The target is the Sm domain of chicken (Gallus gallus) Enhancer of mRNA-decapping protein 3. The site considered here brings the domain's N-terminal segment together with several strands and a short helix, offering both hydrophobic side chains and exposed backbone.

The target sequence is: MATDWLGSIVSINCGESLGVYQGRVSAVDQVSQTISLTRPFHNGVKCLVPEVTFRAGDITELKILEIP

The starting binder is a nanobody of 126 residues: QVQLVESGGGLVQPGGSLRLSCAASGFTSGDRSPFAMGWFRQAPGQGLEAVAAIIVALNLTYYADSVKGRFTISRDNSKNTLYLQMNSLRAEDTAVYYCAADTGGVFSFGTSYDYWGQGTLVTVSS

Here is the predicted structure of the unmutated complex.
Amino acid sequence: MATDWLGSIVSINCGESLGVYQGRVSAVDQVSQTISLTRPFHNGVKCLVPEVTFRAGDITELKILEIP
Amino acid sequence: QVQLVESGGGLVQPGGSLRLSCAASGFTSGDRSPFAMGWFRQAPGQGLEAVAAIIVALNLTYYADSVKGRFTISRDNSKNTLYLQMNSLRAEDTAVYYCAADTGGVFSFGTSYDYWGQGTLVTVSS
Repeated sequence: MATDWLGSIVSINCGESLGVYQGRVSAVDQVSQTISLTRPFHNGVKCLVPEVTFRAGDITELKILEIP
Repeated sequence: QVQLVESGGGLVQPGGSLRLSCAASGFTSGDRSPFAMGWFRQAPGQGLEAVAAIIVALNLTYYADSVKGRFTISRDNSKNTLYLQMNSLRAEDTAVYYCAADTGGVFSFGTSYDYWGQGTLVTVSS
């Protein structure tokens, strides 16, 4: 169920040009088909923004790293 | 023992529709539900192509560009059954269609799934 994964720490691979993000799942929007991460890291480096949002279509791989 | 059994394939004319089903069984009390499921296809003489996928826990859906707007992936959680509604079928959709599932918390639109069905043939021909 979607709420079972909220708060999980995940790794999202967006392909070679956009790279790999990690963060805590803060939102899933099933209508717009997006997933949002708080405290995101990009290629191992903390992002300056507090949240990033990914379209499902841009994700090539998603891994659960920790569940809440 | 997880098993995936596809059904609903057959012969259909161009412009027609089919609904594929994938019945998943063998998820025990230690398995909550698949993390991701998908439909793949292999046409004669071609490699395996991802058609549609769903991250079940997040209800996020993915489609190959060649099928967007024509195919719809969906899942009945109560029956643990994955569906592929195929509309506006074309000769190029002719293939063996496979259902696949992951239980390890990994999604990829590629072929990294843990479990695979035996396939169901869809033939689109006038």

Residues are numbered sequentially along each chain, without an antibody numbering scheme. All structures and effects described here come from computational prediction, and none from measurement.

In the starting design, Phe35 of CDR1 lies against target Trp5, Leu62 and Ile64. CDR2 reaches from the target's N-terminus across Val28, Gln30 and Gln33 to Ala56, while CDR3 pairs its backbone with that of target Leu62 and Ile64. Each variant is built on the running best and compared with it, and its substitutions are kept only if it ranks better.

The first variant, Asn59 to His with Phe107 to Gln, ranks worse. Asn59 in CDR2 hydrogen-bonds to target Gln30 and Gln33, and Phe107 in CDR3 meets target Leu62 through both packing and a backbone bond. The variant cannot be placed reliably on the target, so the contacts of the new residues are unknown.

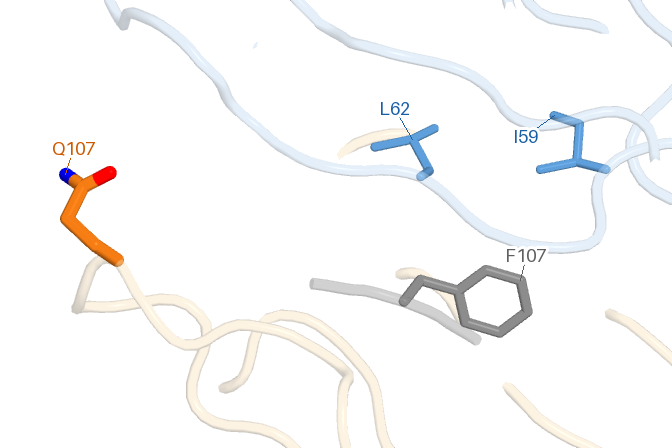
Binder Phe107 to Gln, overlaid on the earlier pose, with the old side chain gray, the new one orange, and target Ile59 and Leu62 blue. Each close-up shows one of several predicted models, with close polar atoms joined by dashes; the text goes by what most predictions agree on, which may be fewer bonds.

Changing Ile55 to Pro and Leu58 to Arg, both in CDR2, is expected to reduce affinity. Ile55 only grazes target Leu62, whereas Leu58 rests on target Trp5 and Val28. No dependable pose emerges, but a charge on this hydrophobic patch or a proline constraining the loop could each be costly.

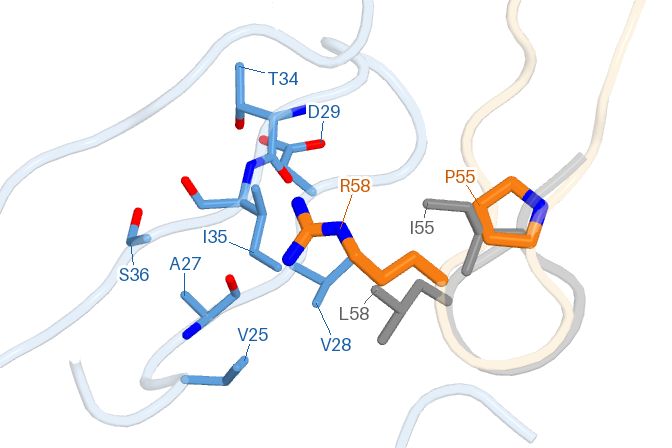
Binder Leu58 to Arg and Ile55 to Pro, overlaid on the earlier pose near target Val28 and Ile35.

Predicted binding is weaker with Ile55 to Tyr and Gly105 to Phe. Gly105 in CDR3 makes a backbone hydrogen bond with target Ile64, and Ile55 lies by target Leu62. Two added rings may crowd this region, although the variant's placement is too uncertain to implicate either.

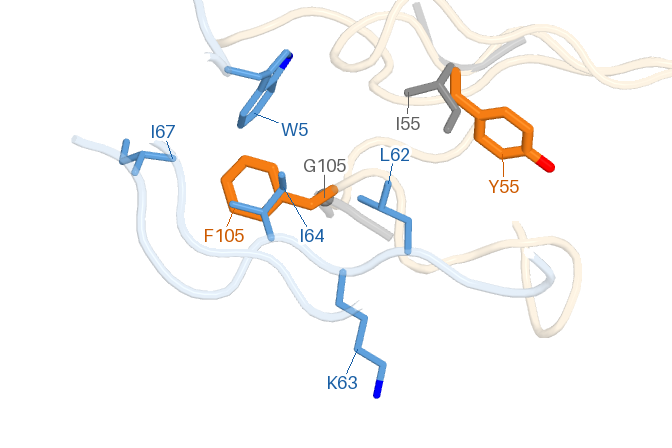
Binder Gly105 to Phe and Ile55 to Tyr, overlaid on the earlier pose near target Trp5, Leu62 and Ile64.

With Ala57 to Gly in CDR2 and Val106 to Thr in CDR3, the modelled interface improves, and both are carried forward. Ala57 has a backbone bond to target Ala2 and contacts Trp5, while the glycine merely brushes the N-terminal segment. Thr106 keeps valine's contact with target Lys63 and adds Glu61, charged neighbours that plausibly suit its hydroxyl. Elsewhere, binder Leu60 gains target Ile35 and binder Ser108 gains target Glu61, while binder Phe35 and Phe107 cease packing against target Leu62. Neither substitution can be credited alone.

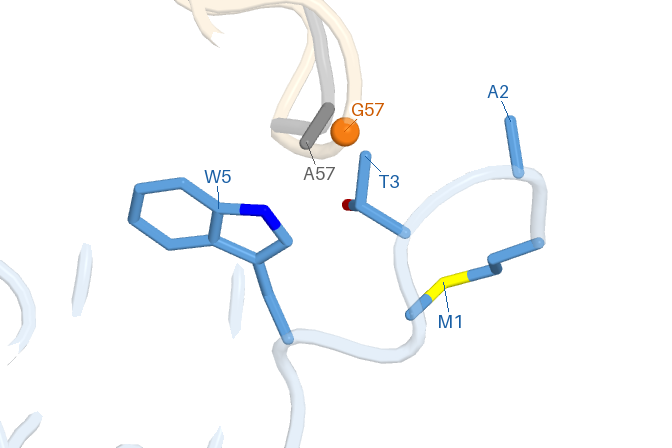
Binder Ala57 to Gly beside target Met1, Ala2, Thr3 and Trp5.

The combination of Asn59 to Arg and Ser108 to Tyr is predicted to be deleterious. Ser108 in CDR3 hydrogen-bonds to the backbone of target Thr60, and Asn59 sits against target Gln30. Both replacements are much larger and may not fit, though there is no trustworthy model of their contacts.

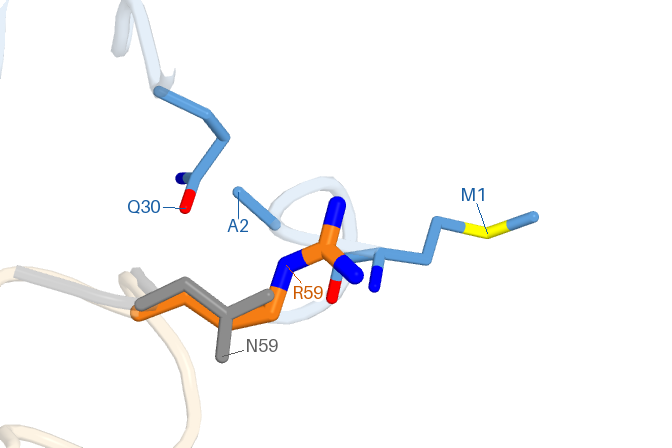
Binder Asn59 to Arg with target Met1, Ala2 and Gln30.

A variant carrying Phe35 to Met and Phe107 to Ala ranks far worse. It removes the ring covering target Trp5 and Ile64, along with that of the residue whose backbone pairs with target Leu62, and its binding mode is unresolved. Alanine could still make the backbone bond, so any contribution from the Phe107 ring may lie in supporting CDR3.

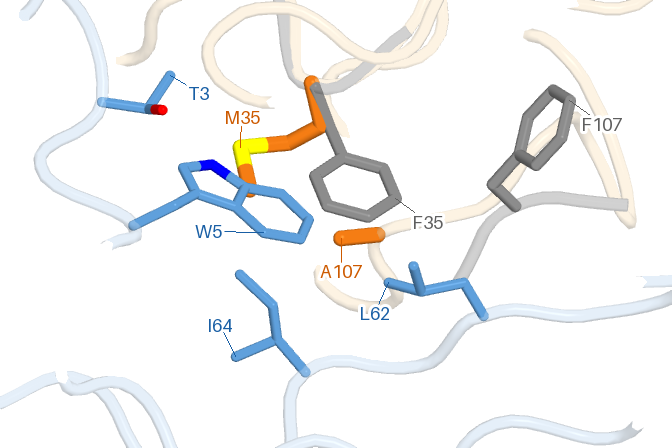
Binder Phe35 to Met and Phe107 to Ala, overlaid on the earlier pose near target Trp5, Leu62 and Ile64.

The modelled interface deteriorates with Phe35 to Ser and Tyr62 to Met. Serine is a poor substitute for a ring against target Trp5, and methionine lacks the hydroxyl with which Tyr62, in CDR2, can bond to the backbone of target Ala56. Either loss could matter, and no convincing pose is available to separate them.

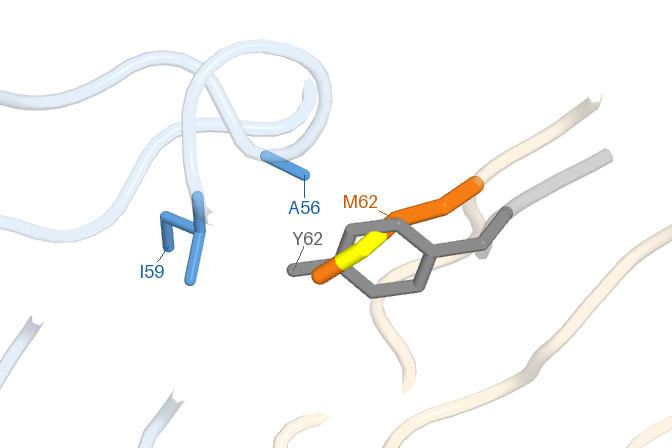
Binder Tyr62 to Met beside target Ala56 and Ile59.

Ile55 to Phe together with Tyr62 to Phe gives weaker predicted binding. In the running best, Ile55 packs against target Leu62, and Tyr62 both touches and bonds to target Ala56. The variant's orientation is uncertain, but crowding at position 55 and loss of the hydroxyl at 62 are both plausible causes.

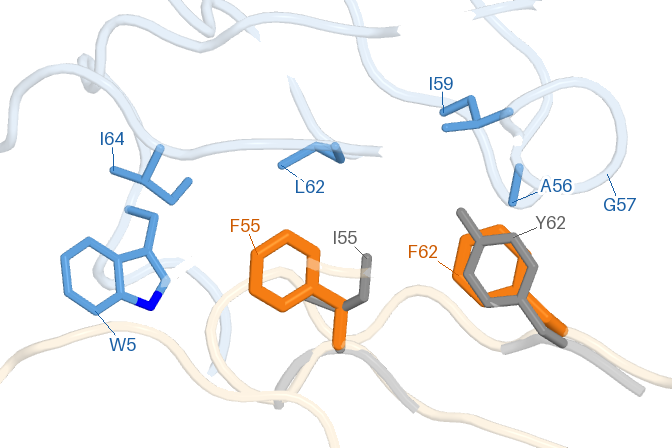
Binder Tyr62 to Phe and Ile55 to Phe with target Trp5, Ala56 and Leu62.

Pairing Ser33 to Val with Ser108 to Met is expected to reduce affinity. Ser33 in CDR1 has no stable target contact, so suspicion falls on Ser108 and its bond to target Thr60. This remains an inference, since the complex is not predicted with confidence.

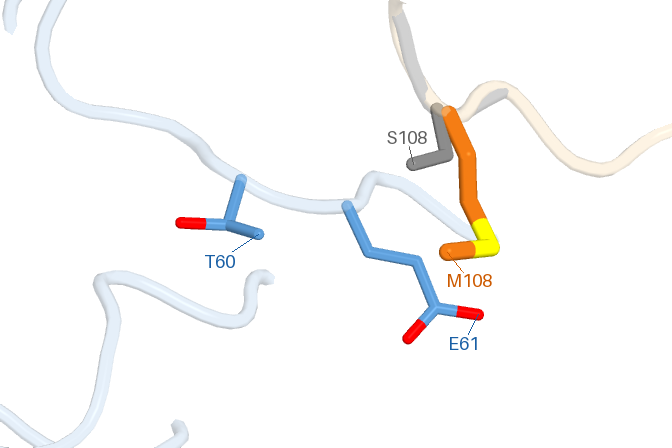
Binder Ser108 to Met beside target Thr60 and Glu61.

The single substitution Asn59 to Gly is predicted to be beneficial and enters the running best. Glycine gives up the hydrogen bond and packing with target Gln30 but retains the backbone bond to target Gln33, and neighbouring binder Leu58 now reaches target Leu62. Its conformational freedom may let CDR2 settle onto the hydrophobic surface, outweighing the lost polar contact.

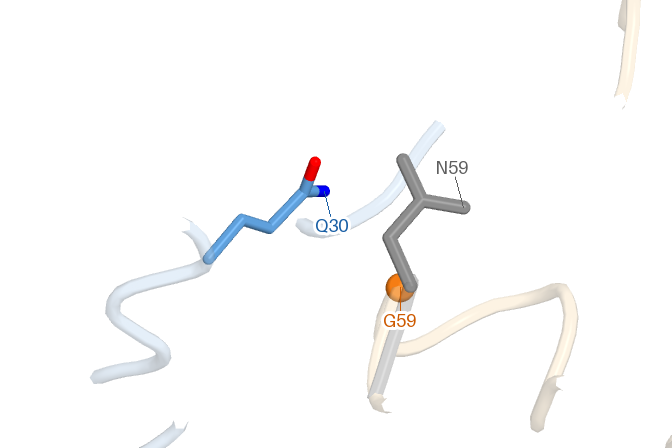
Binder Asn59 to Gly next to target Gln30.

Ser33 to Tyr with Gly105 to Leu is expected to enhance affinity, and both are retained. Tyr33, like the serine, makes no lasting contact. Leu105 preserves the backbone bond to target Ile64 and adds packing against target Trp5 and Ile64. Covering these nonpolar residues is the likelier source of the gain, although the pair does not isolate it.

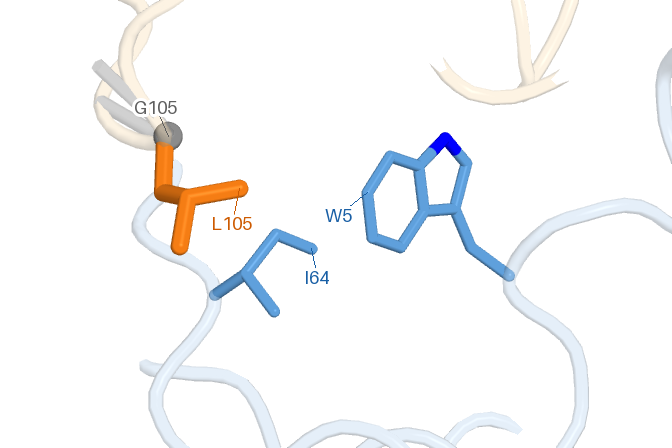
Binder Gly105 to Leu with target Trp5 and Ile64.

On its own, Phe35 to Met ranks worse. Methionine still touches target Trp5 but loses Ile64, which suggests that the broad, rigid ring spans the two better than a flexible chain does.

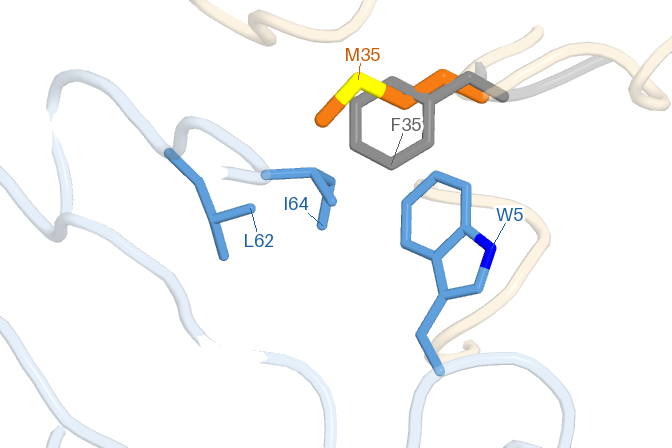
Binder Phe35 to Met among target Trp5, Leu62 and Ile64.

Predicted binding is much weaker after Leu60 to Ile and Tyr62 to Leu in CDR2. Ile60 keeps target Val28, Gln33 and Ala56 but no longer reaches Ile35, perhaps because it branches closer to the backbone. Leu62 of the binder still touches target Ala56, without the hydrogen bond. Hydrophobic character alone thus appears insufficient at one or both positions.

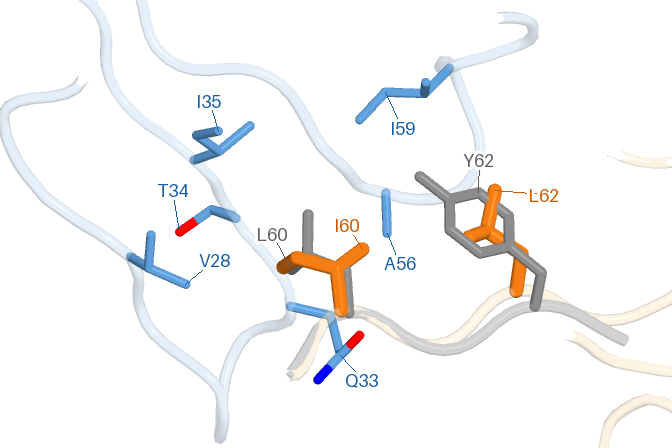
Binder Leu60 to Ile and Tyr62 to Leu with target Val28, Gln33, Ile35 and Ala56.

Introducing Gly57 to Asn and Phe107 to Asn is predicted to be strongly deleterious. In the running best, both positions make backbone-to-backbone bonds, Gly57 now with target Ala2 and Phe107 with target Leu62. Asparagine could in principle keep both, and with no reliable pose the contacts leave the result unexplained.

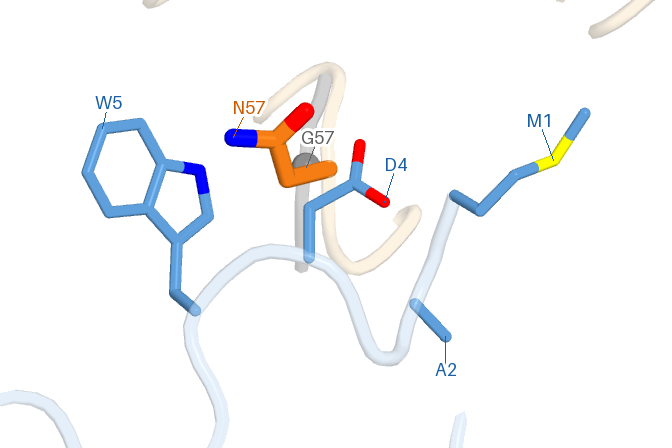
Binder Gly57 to Asn, overlaid on the earlier pose near target Met1, Ala2, Asp4 and Trp5.

The reversion Gly59 to Asn ranks worse. It restores the hydrogen bond and packing with target Gln30 and keeps the bond to Gln33. Glycine is therefore preferred in two sequence backgrounds, supporting the idea that loop conformation matters more here than the extra contact.

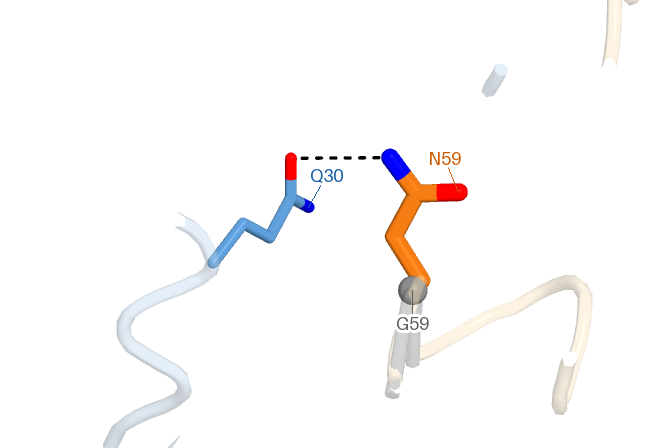
Binder Gly59 to Asn next to target Gln30.

With Leu60 to His alone, the modelled interface deteriorates sharply. Leucine nestles among target Val28, Gln33, Ile35 and Ala56, whereas the histidine variant finds no well-defined position on the target. A flat, polar ring probably suits this largely nonpolar pocket in neither shape nor chemistry.

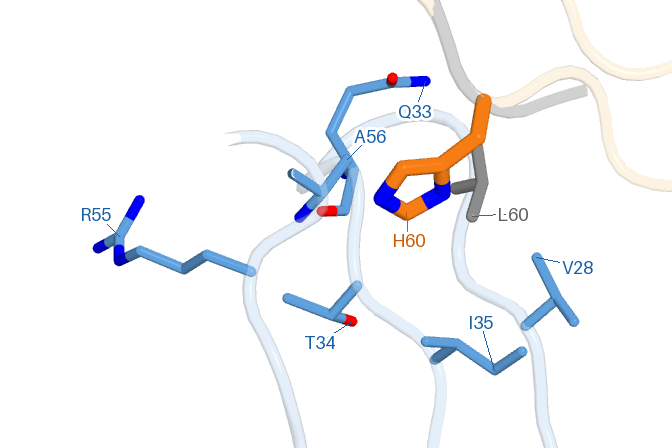
Binder Leu60 to His, overlaid on the earlier pose among target Val28, Gln33, Ile35 and Ala56.

Leu58 to Val combined with Tyr62 to Arg is expected to reduce affinity greatly. The shorter valine retains target Trp5, Val28 and the backbone bond to Gln30, but loses Leu62. Arg62 leaves target Ala56 to touch Gly57 and bond to the backbone of Ile59, both also on the target. Binder Ile55 gains contact with target Trp5 as binder Leu105 loses it, and binder Ser108 loses its bond to target Thr60, suggesting that the disturbance spreads from CDR2 to CDR3.

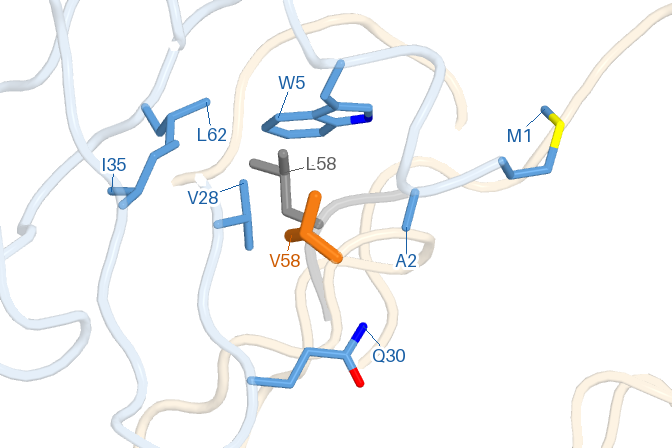
Binder Leu58 to Val with target Trp5, Val28, Gln30 and Leu62.

The best design overall carries Ser33 to Tyr, Ala57 to Gly, Asn59 to Gly, Gly105 to Leu and Val106 to Thr. It ranks far better than the start, and its interface is predicted with moderate confidence.

Its sequence is: QVQLVESGGGLVQPGGSLRLSCAASGFTSGDRYPFAMGWFRQAPGQGLEAVAAIIVGLGLTYYADSVKGRFTISRDNSKNTLYLQMNSLRAEDTAVYYCAADTGLTFSFGTSYDYWGQGTLVTVSS

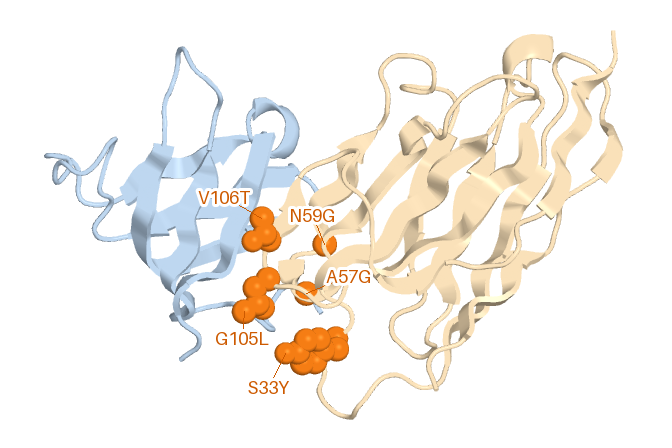
The final complex, with the target pale blue, the binder pale orange and side chains that differ from the start as orange spheres.

Against this target, the predictions favor a binder that covers the hydrophobic surface of Trp5, Val28, Ile35, Leu62 and Ile64 while pairing with the backbone around it. On the binder, single substitutions support an aromatic Phe35 across target Trp5 and Ile64, an aliphatic Leu60 reaching target Ile35, and a flexible Gly59. Paired substitutions point more tentatively to leucines at 58 and 105 for packing, glycine at 57, a small polar Thr106 beside target Glu61 and Lys63, and hydroxyl-bearing Tyr62 and Ser108 for bonds to the target backbone. They also favor keeping Phe107 in the CDR3 segment that pairs with the target strand. The changes to avoid, on the same predicted evidence, are polar or shorter residues at the hydrophobic anchors, rings at position 55, and added bulk at positions 57, 59 and 108.